Biochemist: The target is an HPt domain-containing protein from Psychrosphaera: MKNTFCVDDLIMNFEGLPEVMLIDALESYCSEAQVYITELRSADLETSVRHAHSVKTMSKMVGARFMATICEEFEKTEGSGKVKKEHILAHWPEVKIEIETYVASLKY

The starting nanobody, numbered sequentially along its chain, is: QVQLVESGGGLVQAGGSLRLSCAASGSVESFWFTGWYRQAPGKQRELVAAISRRGNLGYADSVKGRFTLSRDNAKNTVYLQMNSLKPEDTAVYYCNVISGGPYWGQGTQVTVSS

Structure prediction before any mutation:
Amino acid sequence: MKNTFCVDDLIMNFEGLPEVMLIDALESYCSEAQVYITELRSADLETSVRHAHSVKTMSKMVGARFMATICEEFEKTEGSGKVKKEHILAHWPEVKIEIETYVASLKY
Amino acid sequence: QVQLVESGGGLVQAGGSLRLSCAASGSVESFWFTGWYRQAPGKQRELVAAISRRGNLGYADSVKGRFTLSRDNAKNTVYLQMNSLKPEDTAVYYCNVISGGPYWGQGTQVTVSS
Repeated sequence: MKNTFCVDDLIMNFEGLPEVMLIDALESYCSEAQVYITELRSADLETSVRHAHSVKTMSKMVGARFMATICEEFEKTEGSGKVKKEHILAHWPEVKIEIETYVASLKY
Repeated sequence: QVQLVESGGGLVQAGGSLRLSCAASGSVESFWFTGWYRQAPGKQRELVAAISRRGNLGYADSVKGRFTLSRDNAKNTVYLQMNSLKPEDTAVYYCNVISGGPYWGQGTQVTVSS
């Protein structure tokens, strides 16, 4: 069931683009989402909900399904449900490493 | 939300040139990708050219050497210079951007007569 990073979603969302530009999309995701994740650590609730929305949107675009799911749940419940900010923070290194590993496999 | 305004399509004889423009409501250098796709009658939409935020360019093989994609960040506009046009280039050309999700223009018709 775990779908940390789904390459099929990535390919579908970027239909027709060459491999070098899929790499650009993934690297853009890692750098931009990292900014939101870093800010999330000390953000108040209102800002945290906005950041979760941004990370959700970017995650869907690159195929990071589980990150998108937990960000959506946090956003929808505004942190009052089962998914807490700490779940998003804890998952980020896993998805980032998986994406970076995939990118490295394409470059070498 | 991103709005796209396309221009520059039309009718041209084979061997001629056209320049397509796509003006965006956001910073074009901040989009992950900006570019053009085309769709001929009875065919699937295909990539023509795209430029990434980092400046990497992608061209369909059928247009390499004839089409040039450029980006003017000050005007938030992407241009497709189309030279040595052929009847098989006849299609509706769509501007496309990726910024958190895909956005498409309305399309502009390019018709190349023999």

Structural biologist: Every structure and outcome here is computed, and none reflects a measured affinity.

Biochemist: The first candidate mutates the nanobody from F to K at position 33, A to G at 50, L to I at 57 and G to K at 58. F33 packs against the target's F14, L17, M21 and A25; the others graze that patch. How does affinity change?

Structural biologist: It probably falls sharply, and no reliable pose emerges. Burying lysine's charge among hydrophobic residues may be costly.

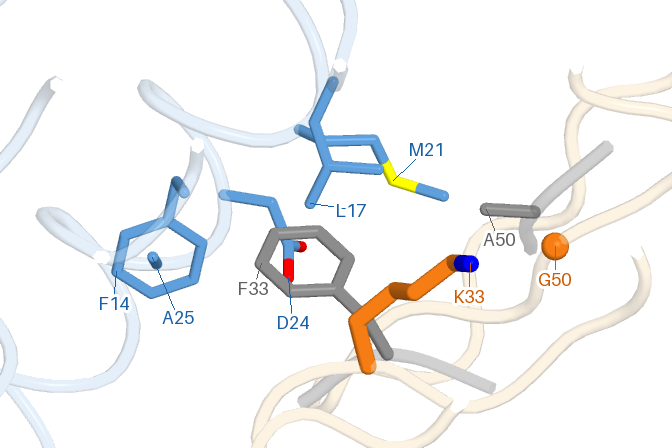
F to K at 33 and A to G at 50 near target F14, L17 and M21, with old side chains gray, new ones orange and target residues blue. Only one of the repeated predictions is pictured each time, with dashes for its possible hydrogen bonds; the text counts only contacts that most of the models share.

Biochemist: Next come W to R at 32, A to Y at 50, I to F at 51 and R to Y at 53. W32 nestles among target F14, S28, Y29, M58, M61 and V62 and hydrogen-bonds to E32. R53 bonds to target S28 and E32, while 50 and 51 skim M21. Is this bad news for binding?

Structural biologist: Yes, very bad in the prediction, with no dependable pose. Arginine seems ill suited to tryptophan's largely nonpolar pocket, though the other mutations may contribute.

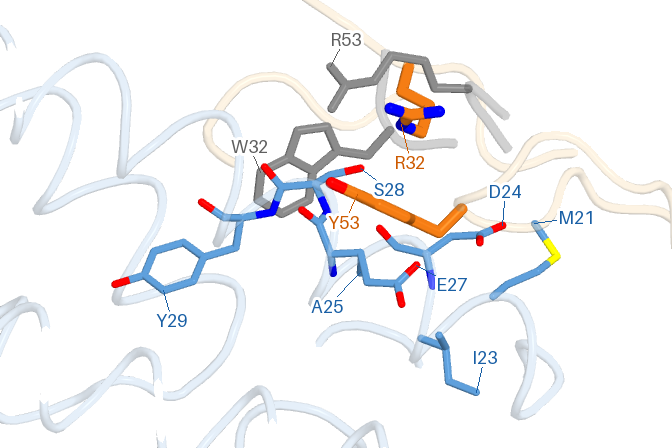
W to R at 32 and R to Y at 53, overlaid on the earlier pose near target D24, S28 and Y29.

Biochemist: Take F to I at 33, R to F at 53, N to W at 56 and L to P at 57. N56 touches target V20 and hydrogen-bonds to D24; L57 brushes M21. Would these compromise the hold?

Structural biologist: Probably severely; the model cannot place the binder confidently. Lost polar bonds or a proline-distorted CDR2 could be responsible, but the causes are inseparable here.

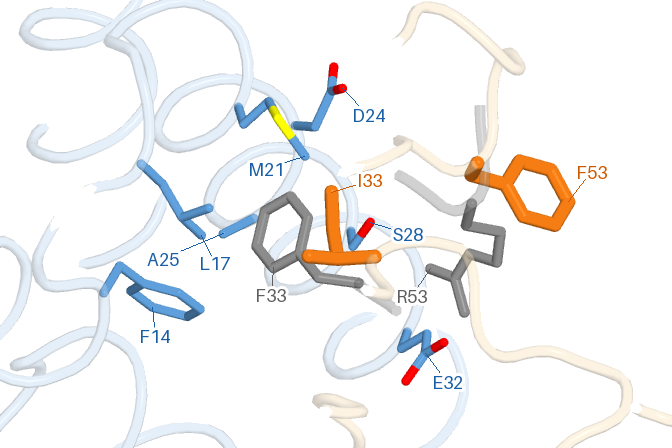
F to I at 33 and R to F at 53, overlaid on the earlier pose near target M21, S28 and E32.

Biochemist: Consider W to K at 32, R to Y at 54, I to F at 98 and P to K at 102. R54 salt-bridges target E27, I98 meets F14 and M61, and P102 grazes M61. How does this fare against the template, still our starting design?

Structural biologist: It is predicted to fare worse. K32 makes no lasting contact, and Y54 only leans on target D24. F98 adds target L17 and K102 pairs with E15, apparently too little to offset the vacated pocket.

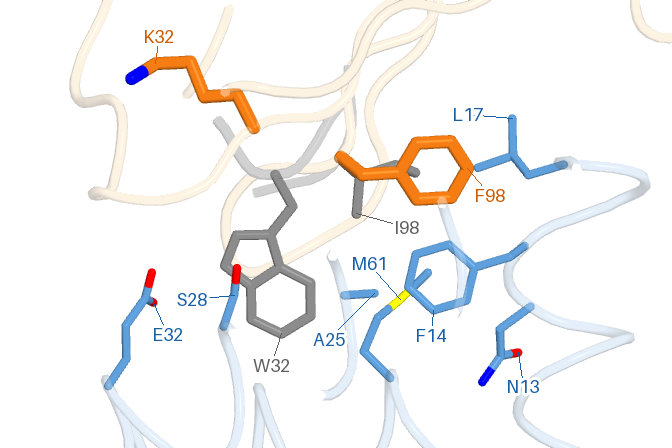
W to K at 32 and I to F at 98, with target F14, S28 and M61.

Biochemist: What is the impact of F to W at 33, S to A at 52, G to E at 58 and G to N at 100? S52 hydrogen-bonds to target D24; the glycines lie by M21 and M61, respectively.

Structural biologist: Predicted binding strength decreases. W33 keeps only target M21, which E58 also touches, and A52 cannot hydrogen-bond to D24. The binder's W32 and R53 each lose a hydrogen bond, so the larger ring may be crowding the interface.

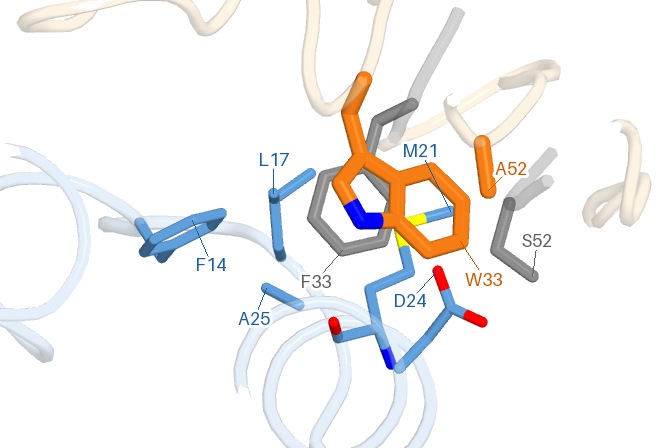
F to W at 33 and S to A at 52, with target L17, M21 and D24.

Biochemist: How does affinity respond to F to G at 33, R to L at 53, R to S at 54 and G to N at 100? The arginines pair with target E32 and E27.

Structural biologist: It probably drops steeply, with no trustworthy pose. Removing a hydrophobic side chain and both salt bridges together may leave too little grip.

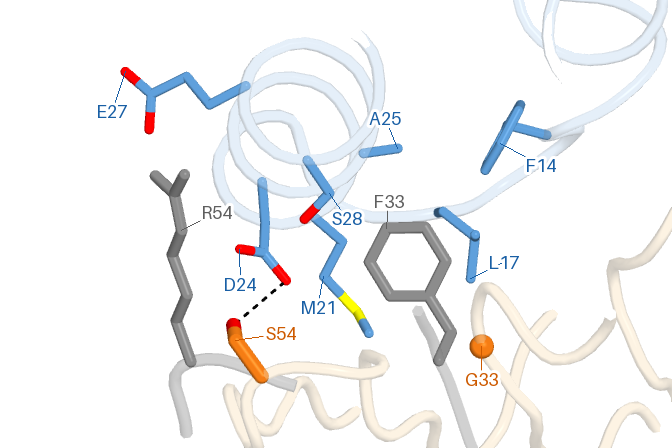
F to G at 33 and R to S at 54, with target M21, D24 and E27.

Biochemist: Is F to I at 33 alone bad news, given that ring's contacts with target F14, L17, M21 and A25?

Structural biologist: No, the prediction is very good news, and this becomes the template. I33 touches just target L17 and M21, while framework Y37 gains packing on target E15 and R45 a salt bridge to it. The smaller hydrophobic side chain may let the binder seat better. Its earlier appearance was evidently undermined by the accompanying mutations.

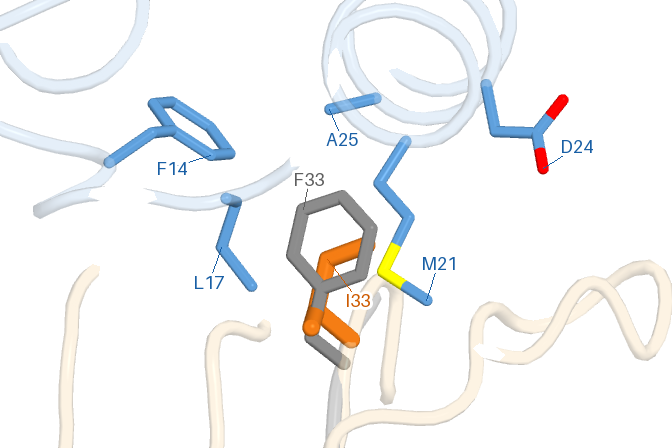
F to I at 33, with target F14, L17, M21 and A25.

Biochemist: Would I to V at 51, R to N at 53, G to I at 100 and G to V at 101 compromise the hold? R53 bonds to target S28 and E32, I51 skims M21, and the glycines skim T57 and M61.

Structural biologist: Yes, that is likely. I100 packs against target T57 and M58, and N53 retains S28, but the salt bridges from 53 to target E32 and from R54 to D24 disappear. Branched residues might also strain CDR3.

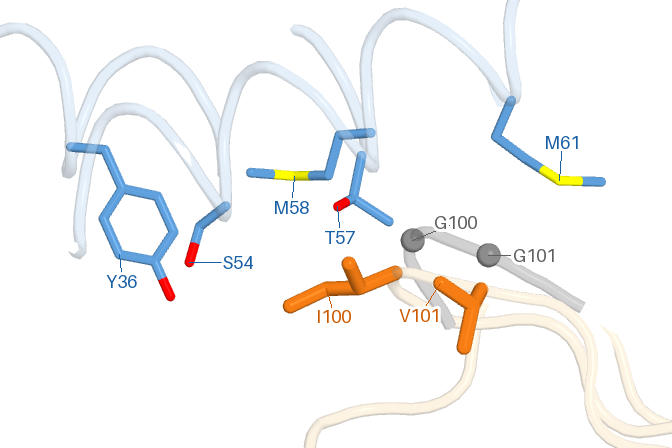
G to I at 100 and G to V at 101, with target T57, M58 and M61.

Biochemist: How do A to Q at 50, R to Y at 53, G to D at 100 and G to K at 101 fare? A50 rests on target M21; the others sit as just described.

Structural biologist: Much worse in the model, and the binder docks differently. Y53 merely grazes target Y36, and D100 meets K60. Glutamine may fit poorly against M21, though the shifted pose obscures individual effects.

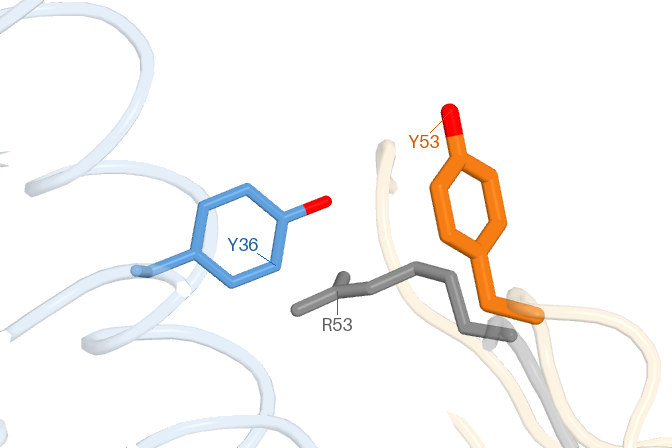
R to Y at 53 near target Y36, with the old binder overlaid on the new pose.

Biochemist: What follows from I to V at 33, R to S at 54, L to I at 57 and G to R at 100? I33 covers target L17 and M21, R54 now bridges D24 and E27, and 57 and 100 make glancing contacts.

Structural biologist: Computed binding strength decreases. V33 keeps both partners, S54 hydrogen-bonds to target D24, and R100 reaches Y36 and M58. Salt bridges go and new contacts arrive, without a clear explanation for the net loss.

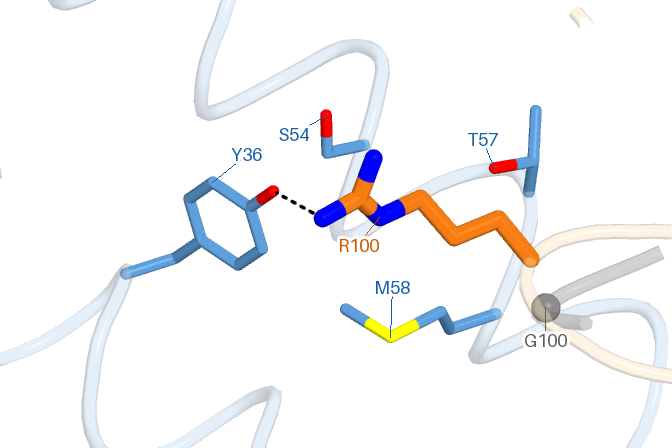
G to R at 100, with target Y36, T57 and M58.

Biochemist: How does N to R at 56 change affinity? The asparagine touches target V20 and hydrogen-bonds to D24.

Structural biologist: Probably very little, so the template stays. R56 keeps target V20 and salt-bridges D24, perhaps exchanging one exposed polar interaction for another of similar worth.

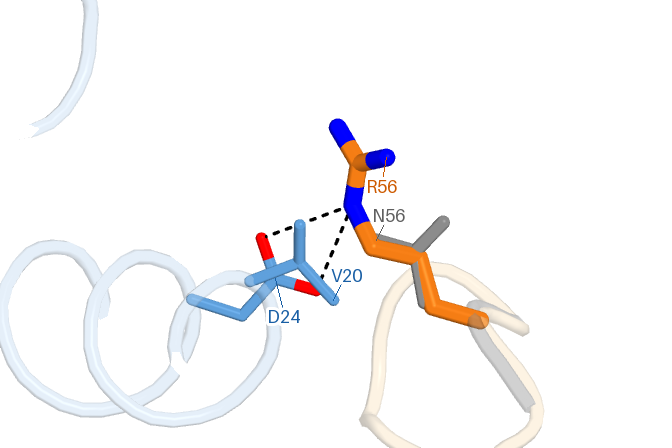
N to R at 56, with target V20 and D24.

Biochemist: Now N to R at 56 joins R to L at 54, I to Y at 98 and G to H at 100. R54 holds target D24 and E27, I98 meets F14 and M61, and G100 skims T57, M58 and M61. Bad news?

Structural biologist: No, good news by prediction, and all four carry forward. Y98 adds target L17 and a hydrogen bond to E15's backbone. H100 hydrogen-bonds to target E32 and T57 and packs against S54 and M58. L54 hardly engages, but R56 bridges target D24. The CDR3 additions plausibly drive the gain, though neither is isolated.

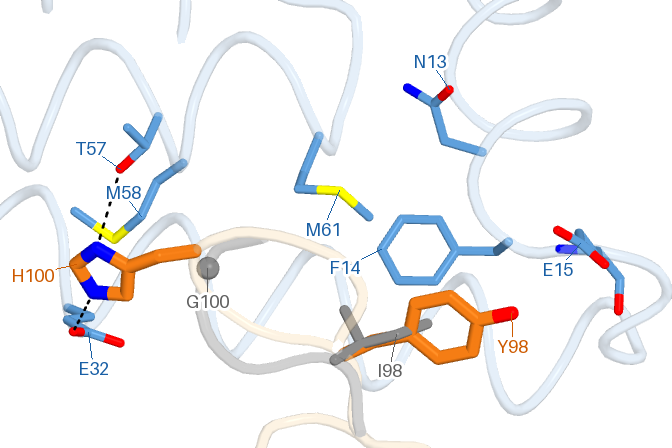
I to Y at 98 and G to H at 100, with target F14, E15, E32 and T57.

Biochemist: Would P to S at 102, where proline now rests on target M61, compromise the hold?

Structural biologist: Unlikely; it probably stays the same, and the template keeps proline. Serine only brushes target M61, while H100 trades S54 and T57 for packing on E32. Those contacts seem negotiable.

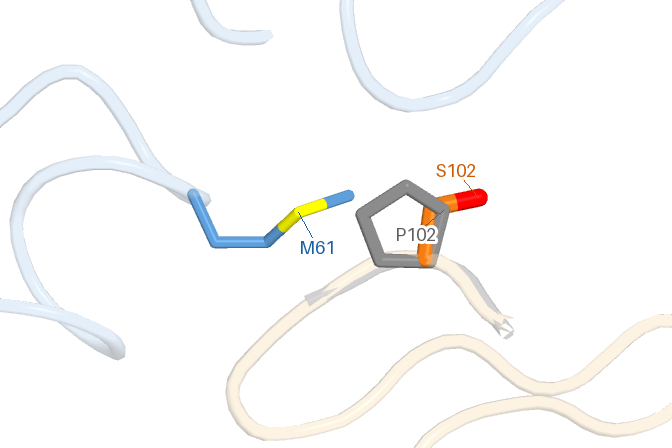
P to S at 102, with target M61.

Biochemist: How do S to Q at 30, T to V at 34, S to A at 52 and S to W at 99 fare? S30 grazes target E32, T34 has no steady partner, S52 hydrogen-bonds to D24, and S99 grazes M61.

Structural biologist: Better in the prediction, making this the template. W99 hydrogen-bonds to target E32, and A52 still packs against D24. Q30 and V34 make no steady contact but could shape CDR1. No single mutation can claim the credit.

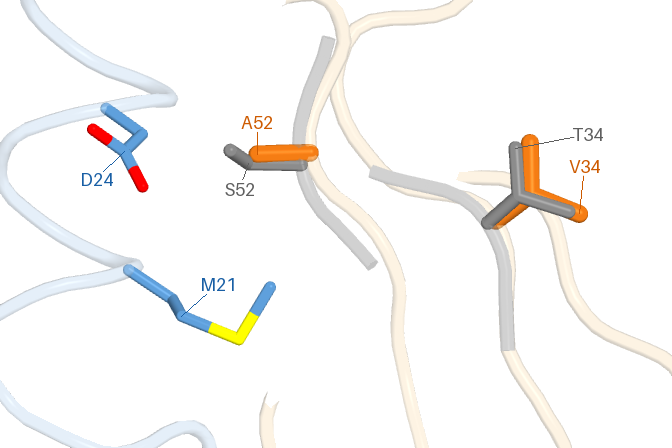
S to A at 52 and T to V at 34, with target M21 and D24.

Biochemist: What is the impact of R to Y at 56, Y to S at 98, G to A at 101 and P to S at 102? R56 contacts target V20 and D24; Y98 contacts F14, E15 and M61; the last two adjoin M61.

Structural biologist: Predicted binding strength decreases greatly. Y56 lacks the salt bridge, S98 keeps only target F14, and H100 loses target S54 and T57. Weakening both loops together probably explains it.

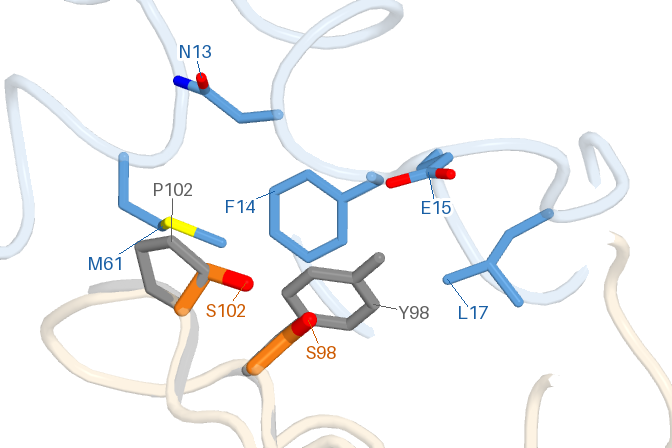
Y to S at 98 and P to S at 102, with target F14, E15 and M61.

Biochemist: How does A to T at 50, which sits against target M21, change affinity?

Structural biologist: It probably leaves it unchanged, so alanine stays. Threonine keeps that contact, and R56 also reaches target M21. There seems to be room for a slightly larger residue, but no reward.

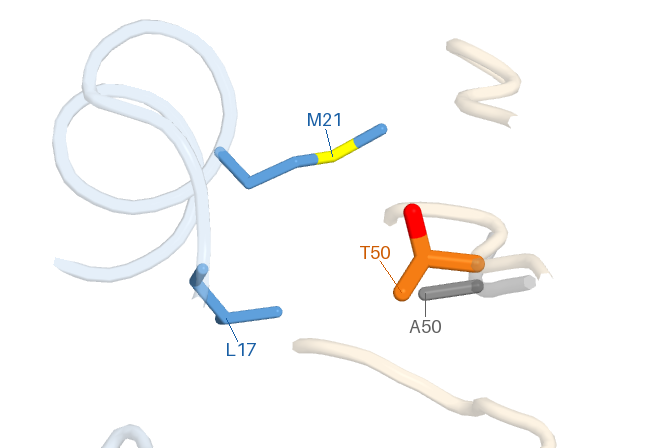
A to T at 50, with target L17 and M21.

Biochemist: Is W to V at 32 bad news? The tryptophan still occupies the pocket around target F14, Y29 and M58.

Structural biologist: Yes, the predicted loss is large, and no convincing pose remains. Hydrophobicity alone appears insufficient: valine can neither fill the pocket nor hydrogen-bond to target E32.

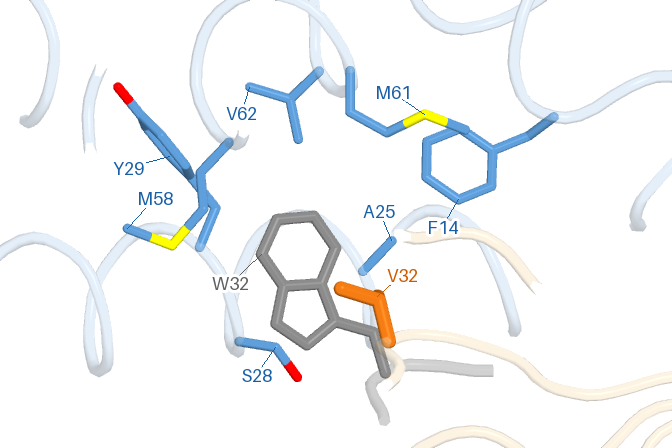
W to V at 32, with target F14, Y29, M58 and M61.

Biochemist: Would R to Y at 56 alone compromise the hold? The arginine lies on target V20 and salt-bridges D24.

Structural biologist: Yes, probably. Tyrosine packs against target V20 and M21 but gives up the bridge. Since asparagine matched arginine earlier, a side-chain bond to D24 seems to matter more than charge itself.

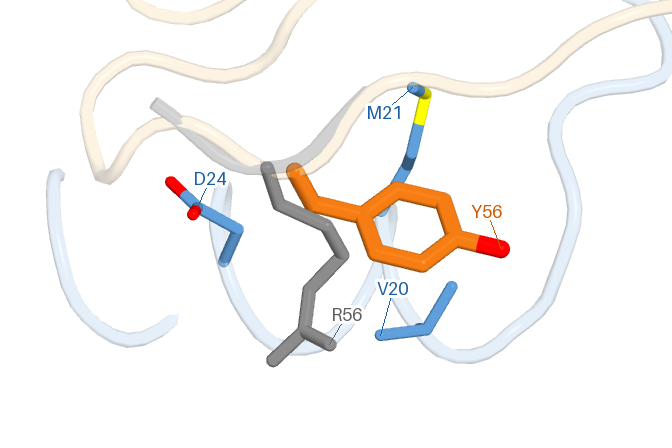
R to Y at 56, with target V20, M21 and D24.

Biochemist: Which design is best overall?

Structural biologist: The template that gained W99, which has a confidently modelled interface and is predicted to bind far better than the start: QVQLVESGGGLVQAGGSLRLSCAASGSVEQFWIVGWYRQAPGKQRELVAAIARLGRLGYADSVKGRFTLSRDNAKNTVYLQMNSLKPEDTAVYYCNVYWHGPYWGQGTQVTVSS

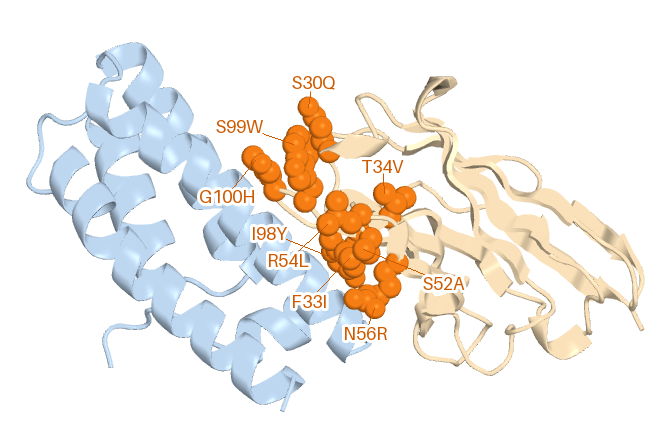
The final complex, with the target pale blue, the binder pale orange and side chains differing from the start as orange spheres.

Biochemist: What does this target want from a binder?

Structural biologist: The predictions favor tryptophan at 32, filling the pocket of target F14, Y29, M58, M61 and V62, and isoleucine at 33 against target L17 and M21. They favor a small residue at 50, arginine at 53 near target S28, and a side chain at 56 that bonds to target D24. In CDR3, Y98, W99 and H100 combine ring packing with hydrogen bonds to target E15, E32 and T57, although their benefits appear only in groups. Framework Y37 and R45 also hold target E15, while 54 and 102 appear more forgiving.

The predictions argue against shrinking or charging position 32, an aromatic at 33, or trading the bond from 56 to target D24 for packing alone. Every candidate replacing R53 is also predicted to bind worse, though always with other mutations present.